The target is a VapC ribonuclease from an Actinomycetes bacterium, a member of a family best known as the toxins of bacterial toxin–antitoxin systems. The site is a mostly helical surface where small and aliphatic side chains lie among charged ones.

Target sequence: MADGSLYCDASALVKLVREERETAALLVELERWPTQVTSVVGEVEVRRVAERAGVAERAGMVLAELSLIELDDAIRRLAGRVGSRVLRSLDAIHLASAVSLRDDLGAFCCYDRRLIADAEAAGLTVLSPGLH

Starting 80-residue minibinder: MEMSLREFVRKLRRLIEEGRVEEVKELVEEYFRRMKEEGEMNPFMIDMLYRIILAFAEEEEDEEIREVLLRLAEEIRREA

Predicted structure:
Amino acid sequence: MADGSLYCDASALVKLVREERETAALLVELERWPTQVTSVVGEVEVRRVAERAGVAERAGMVLAELSLIELDDAIRRLAGRVGSRVLRSLDAIHLASAVSLRDDLGAFCCYDRRLIADAEAAGLTVLSPGLH
Amino acid sequence: MEMSLREFVRKLRRLIEEGRVEEVKELVEEYFRRMKEEGEMNPFMIDMLYRIILAFAEEEEDEEIREVLLRLAEEIRREA
């Protein structure tokens, strides 16, 4: 069992509502961690993807297994300045939310190349199970 | 559906860690059988189940459990 929380951004979470090539490896990895977390914006992203795919009930099942980080003042301010200057706002919120966990953060689970690069530059351990 | 894919993976990991070899076999066989009964026999879903079982087998150090998992993975793959 790994130590700390596994933060999952939208690119990871969508693989749980809409099975993709990486979903098997992701599912196995999730059970190595005692806690999985995301941002409240990740909830919105997952629900919208599931709705478009006709599997809205899957979003609820996925989100029930996660702890959601609120978008408080500290995270909003950090999101305004983290990462590269071209980082998209939702990705900045994910990165800031993960950074806000400090010592409770175990790893950052993400499949988006741009966000992976910014997370690594911020010193986070990044996992992308099944991506080779 | 009564057991989600994630609930299946969680239960499978627990049984493997507890060394409950016969229950590992029973769980995988029952899940695969229900997948077939509920019309989820598309090649993508079969491949996903195969990859999950294979991933557990590849990390398993207990030879008896690893061999059971490899046999199950092969049985699943044959139906892909």

The binder's first helix meets target Leu27, Glu31 and Glu65, while its third runs from target Glu19 past Ala24 and Val28 to Arg32. All structures and changes in binding described here come from computation, with no laboratory measurement. Each design is compared with the parent sequence, the best one found up to that point.

## Design 1: S4D and V24I

Together, S4D and V24I are expected to reduce affinity. Ser4, in the first helix, only grazes target Met61, whereas Asp4 rests against it, possibly a poor setting for a carboxylate. Binder position 24, in the second helix, makes no lasting contact as either residue. The parent sequence stays.

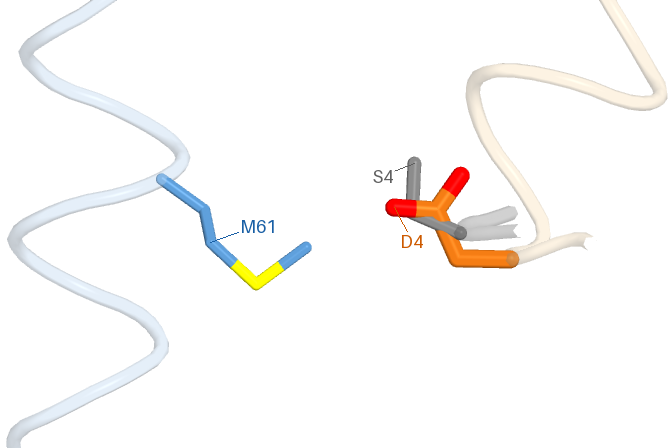
S4D beside target Met61, with the old side chain in gray, the new one in orange and target residues in blue. Dashes in these pictures mark polar contacts in a single prediction; the discussion ignores those that don't recur across predictions.

## Design 2: M48L and A55V

The third-helix pair M48L and A55V is expected to enhance affinity. Leu48 keeps methionine's contacts with target Thr23 and Ala24 but leaves Glu19. Ala55 scarcely reaches target Val28, while the larger Val55 packs against both Ala25 and Val28, plausibly filling nonpolar space. Binder Arg13 also gains a hydrogen bond to the backbone of target Val28. Both substitutions enter the parent sequence.

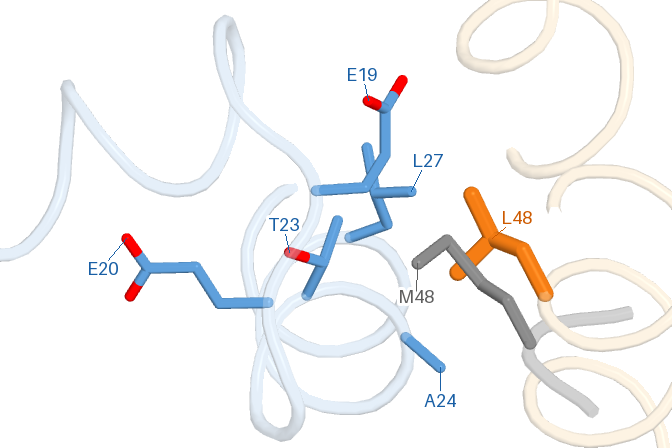
M48L with target Glu19, Glu20, Thr23, Ala24 and Leu27.

## Design 3: R10M and I52R

With R10M and I52R, a large reduction in affinity is expected, and the model cannot place the binder reliably. In the parent sequence, Arg10 forms salt bridges with target Glu31 and Glu65, which methionine cannot do. Ile52 sits on target Ala24, where arginine would bring bulk and charge to a nonpolar surface. Either could be responsible, and neither is kept.

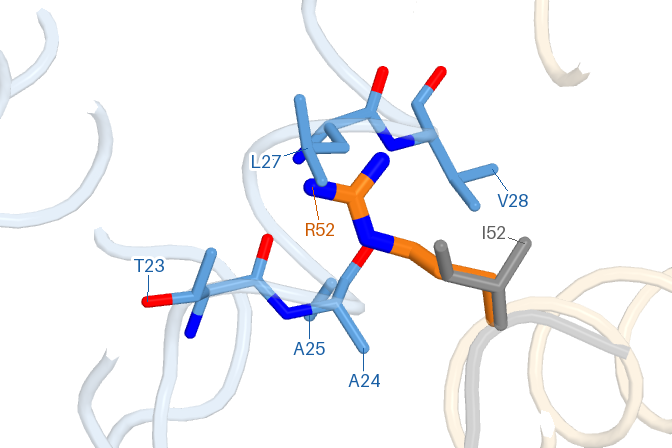
I52R laid onto the parent sequence's pose, with target Thr23, Ala24, Ala25, Leu27 and Val28.

## Design 4: I52L and F56N

Combining I52L with F56N is expected to reduce affinity. Leu52 still covers target Ala24 and now reaches Leu27, but the small, polar Asn56 hardly meets target Val28, which the phenyl ring had covered. Binder Arg13 also loses its backbone hydrogen bond. Exposing Val28 may outweigh the added packing, and the pair is dropped.

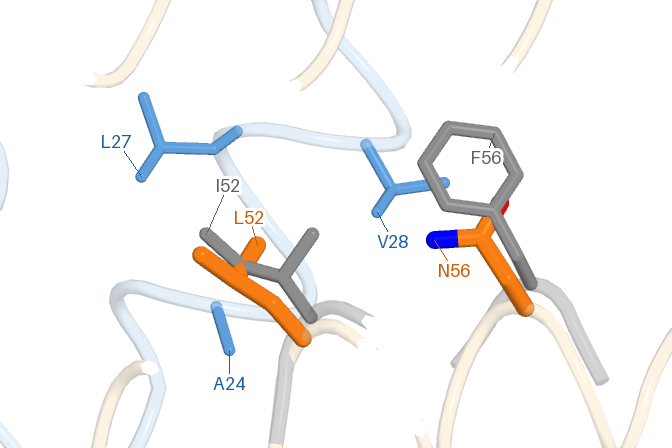
I52L and F56N with target Ala24, Leu27 and Val28.

## Design 5: E2L, M3P and V9I

Three first-helix substitutions, E2L, M3P and V9I, are expected to enhance affinity. Leu2 and Pro3 brush target Met61, where their predecessors had no stable contact. Ile9 packs against target Leu27 and Glu31 as valine did, with one more carbon to bury. Added nonpolar contact may explain the gain, which comes even though binder Arg10 loses its salt bridge to target Glu65. All three are carried forward.

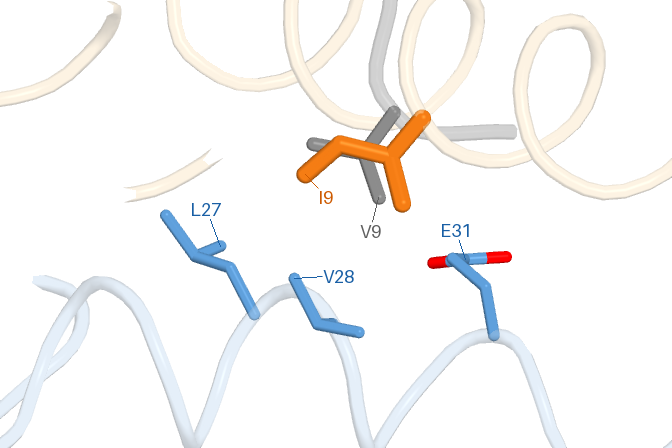
V9I with target Leu27, Val28 and Glu31.

## Design 6: E7K, V21I and R51K

E7K, V21I and R51K are expected to leave affinity about the same. Binder positions 7 and 21 stay clear of the target. Arg51, in the third helix, skims target Glu20, Arg21 and Ala24, and lysine skims only Ala24, so there appears to be little to lose. The parent sequence is unchanged.

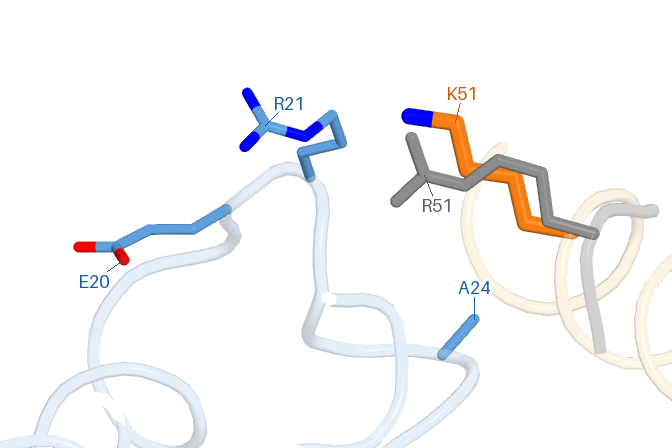
R51K with target Glu20, Arg21 and Ala24.

## Design 7: R34E and R51K

No appreciable change in affinity is expected from R34E with R51K. The charge reversal falls in the second helix, out of contact with the target. Lys51 keeps arginine's positive charge and is similarly peripheral, just reaching target Glu19 and Ala24. Neither is adopted.

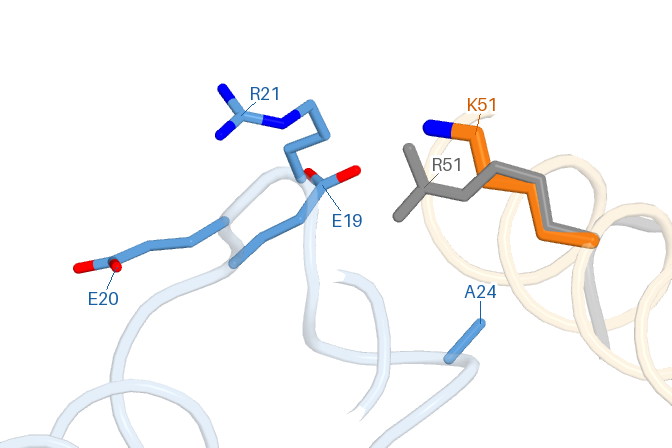
R51K with target Glu19, Glu20, Arg21 and Ala24.

## Design 8: Y31F and F44P

Y31F and F44P are expected to enhance affinity, and both join the parent sequence. Binder position 31, in the second helix, is outside the interface before and after. Phe44 lies against target Glu19, whereas Pro44 makes no lasting contact, and binder Leu48 now meets Glu19. The contacts offer no clear explanation, although proline is often well suited to the first turn of a helix, as here.

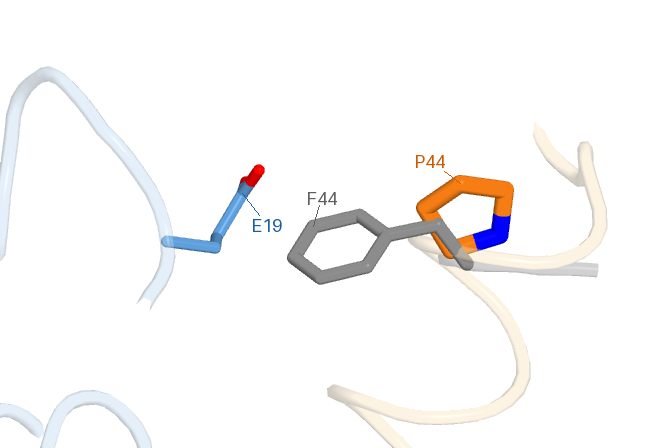
F44P beside target Glu19.

## Design 9: I9M, I52Y and F56I

The set I9M, I52Y and F56I is expected to reduce affinity sharply. Met9 retains isoleucine's target partners, Leu27 and Glu31. Tyr52 leaves target Ala24 for Val28 and Glu31, hydrogen-bonding to the latter, while Ile56 loses most of the ring's contact with Val28. Binder Arg13 gains a salt bridge to target Glu31, but Arg6 and Arg10 lose theirs. The bulky tyrosine may disturb this charged network. All three are discarded.

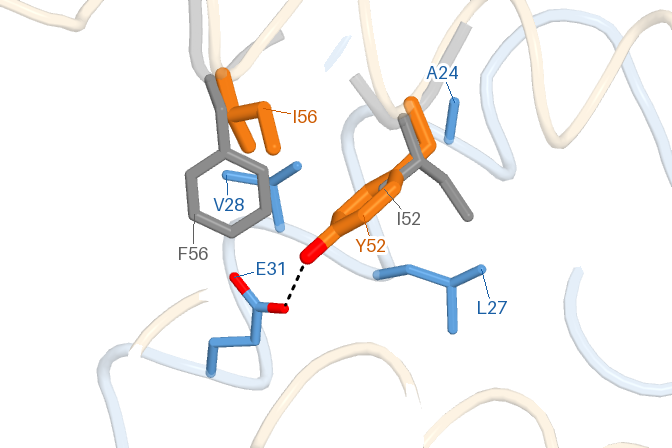
I52Y and F56I with target Ala24, Leu27, Val28 and Glu31.

## Design 10: R51K, I52V and I76V

Expected affinity holds roughly steady with R51K, I52V and I76V. Val52 sits on target Ala24 just as isoleucine does, suggesting that a smaller branched side chain suffices. Position 51 still only grazes Ala24, and position 76, in the fourth helix, is outside the interface. The parent sequence stands.

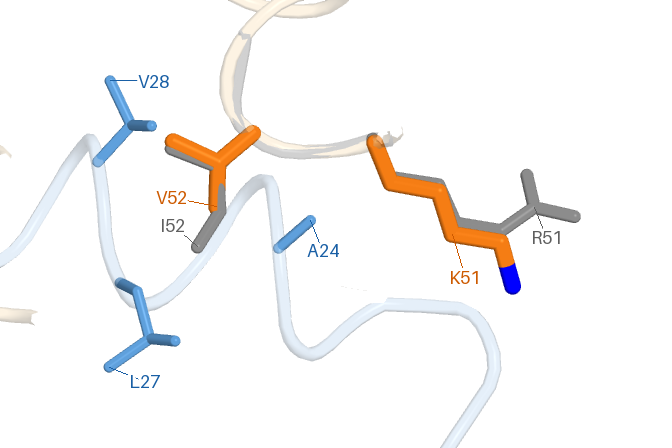
I52V and R51K with target Ala24, Leu27 and Val28.

## Design 11: P3M and V55M

P3M with V55M is expected to reduce affinity substantially. Each methionine keeps its predecessor's target partners: Met61 for position 3, and Ala24, Ala25 and Val28 for position 55. Elsewhere, binder Phe56 lifts off target Val28, Leu48 off Glu19 and Leu2 off Val62. A long side chain at 55 may prop the helices apart, though the loss of proline could also matter. Neither is retained.

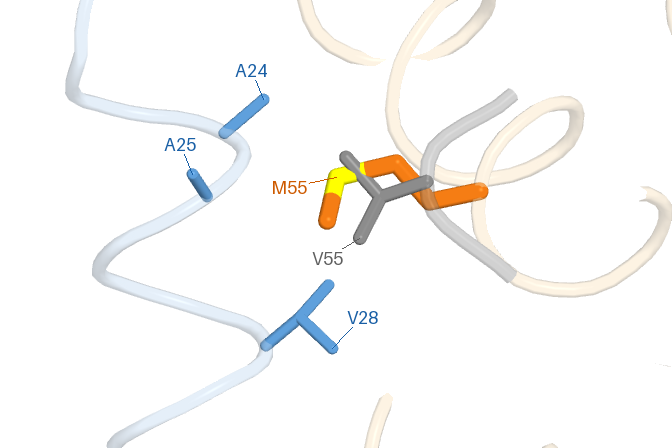
V55M with target Ala24, Ala25 and Val28.

## Design 12: R6N and R51V

For R6N and R51V, the expectation is a steep reduction in affinity, with no dependable model of the complex. In the parent sequence, Arg6 lies against target Glu65, forms a salt bridge with Glu31 and hydrogen-bonds to Gln36. Asparagine has neither that reach nor that charge. Arg51 only skims target Ala24, but valine there could affect the helix, so the two effects cannot be separated. Both are rejected.

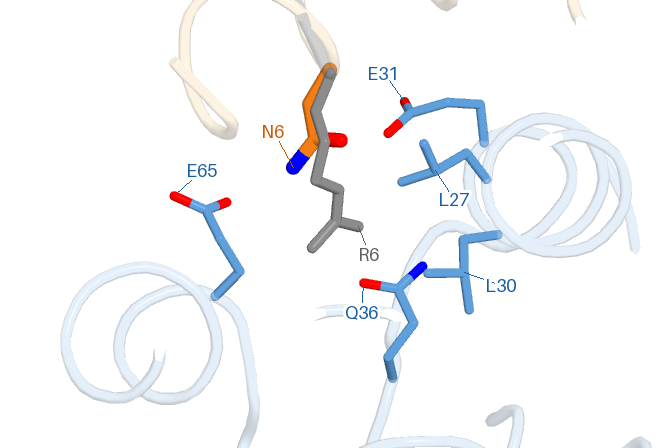
R6N with target Leu27, Leu30, Glu31, Gln36 and Glu65.

## Design 13: I9T and R51K

Pairing I9T with R51K is expected to reduce affinity. Thr9 gives up isoleucine's contacts with target Leu27 and Glu31 and meets Val28 instead, while binder Leu2 moves from target Val62 to Leu16, Val17 and Glu19. Lys51 remains marginal, as in earlier neutral designs, which suggests that the smaller, polar threonine unsettles the first helix. The parent sequence is kept.

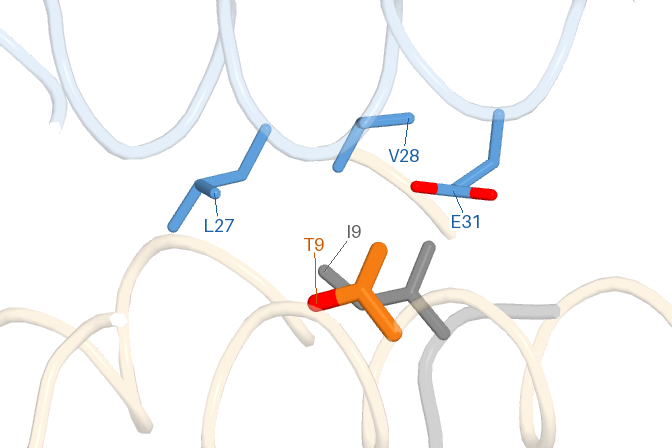
I9T with target Leu27, Val28 and Glu31.

## Design 14: R51K and F56Y

R51K and F56Y make little difference to expected affinity. Tyr56 covers target Val28 as phenylalanine does, so the ring seems to matter more than the presence of a hydroxyl. Lys51, like arginine, merely brushes target Ala24. Neither is carried forward.

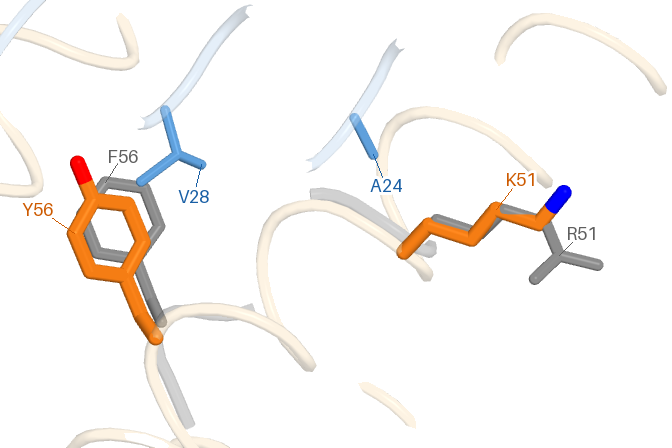
F56Y and R51K with target Ala24 and Val28.

## Design 15: K11E and L15P

K11E and L15P are expected to enhance affinity. Both lie in the first helix, and neither position has a stable target contact before or after, so the contacts do not explain the result. An indirect effect on the helix is possible, since proline usually bends or ends one. The pair enters the parent sequence.

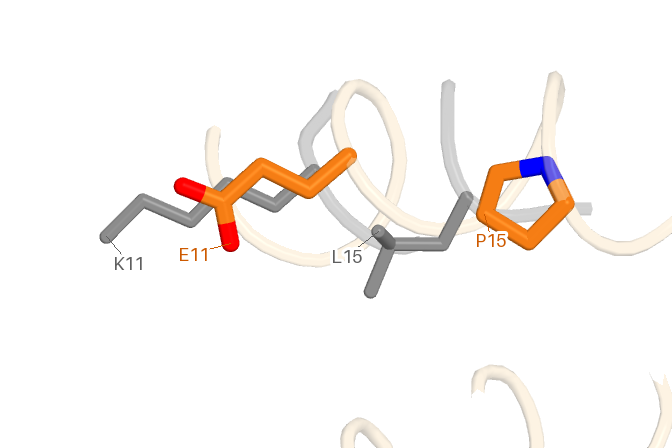
K11E and L15P, with no target residue near enough to be drawn.

## Design 16: I52V and E59Q

Affinity is expected to stay much the same with I52V and E59Q. Valine again preserves the contact with target Ala24. Gln59, in the third helix, gives up glutamate's salt bridge to target Arg32 and only grazes Val28. That bridge may contribute little, as is common for ion pairs at an interface's edge. The parent sequence remains.

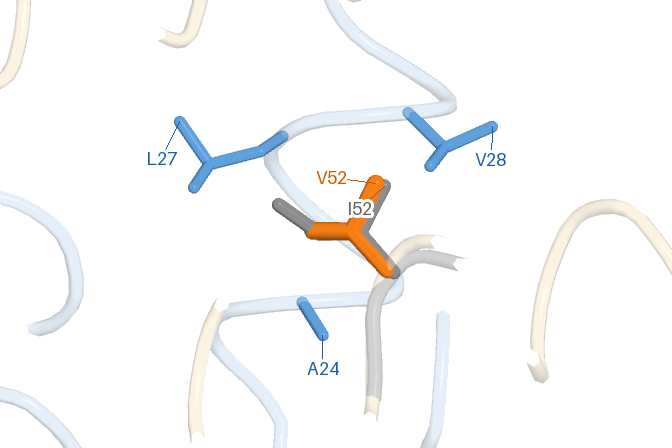
I52V with target Ala24, Leu27 and Val28.

## Design 17: V24I and R51K

V24I alongside R51K is expected to have essentially no effect on affinity. Binder position 24 remains away from the target, and Lys51 matches arginine's faint contact with target Ala24. This hints that S4D was the liability in design 1, although the parent sequence has since changed. Neither substitution is taken up.

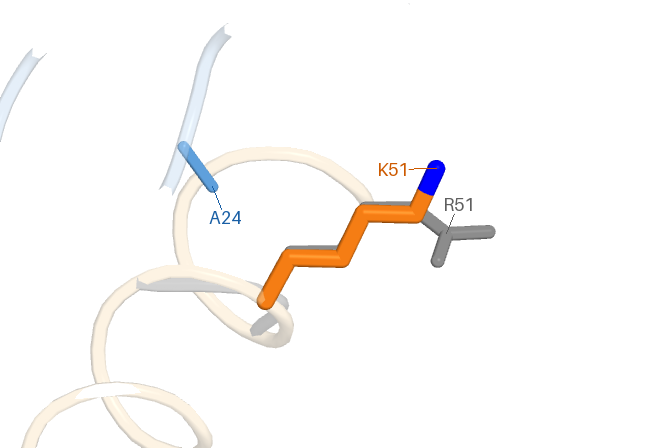
R51K beside target Ala24.

## The resulting binder

The best sequence overall is design 15: MLPSLREFIRELRRPIEEGRVEEVKELVEEFFRRMKEEGEMNPPMIDLLYRIILVFAEEEEDEEIREVLLRLAEEIRREA

It carries E2L, M3P, V9I, K11E, L15P, Y31F, F44P, M48L and A55V. Its interface is modelled with confidence, and its predicted affinity is far higher than that of the starting binder.

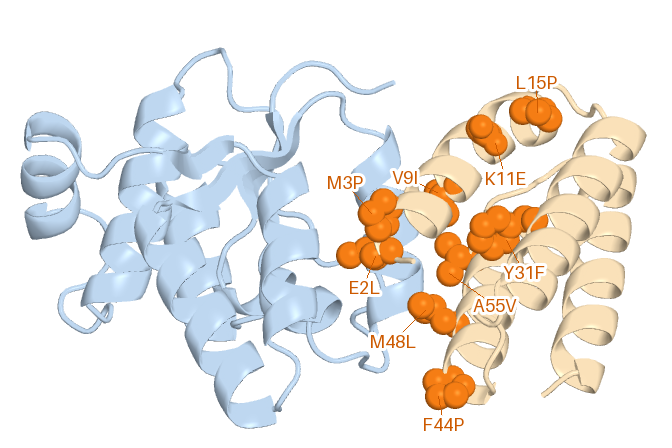
The whole final complex, with the target in pale blue, the binder in pale orange and side chains that differ from the start as orange spheres.

## What this target wants

The predictions favor close nonpolar packing over target Ala24, Ala25, Leu27 and Val28. On the binder, that means leucine at 48, isoleucine or valine at 52, valine at 55 and an aromatic ring at 56, with isoleucine at 9 and leucine at 2, near target Val62. They also favor arginines at binder positions 6 and 10 to pair with target Glu31, and Arg6 additionally reaches Gln36. Binder Arg13 supplies a hydrogen bond to the backbone of target Val28. Lysine at 51 and glutamine at 59 appear tolerated.

Because the substitutions come in groups, the cautions are inferences. The predictions disfavor designs that remove Arg6 or Arg10, put arginine or tyrosine at 52 or methionine at 55, lose the ring at 56, or place a small polar residue at 9. Over the target's short side chains, a snug fit appears to serve better than added bulk.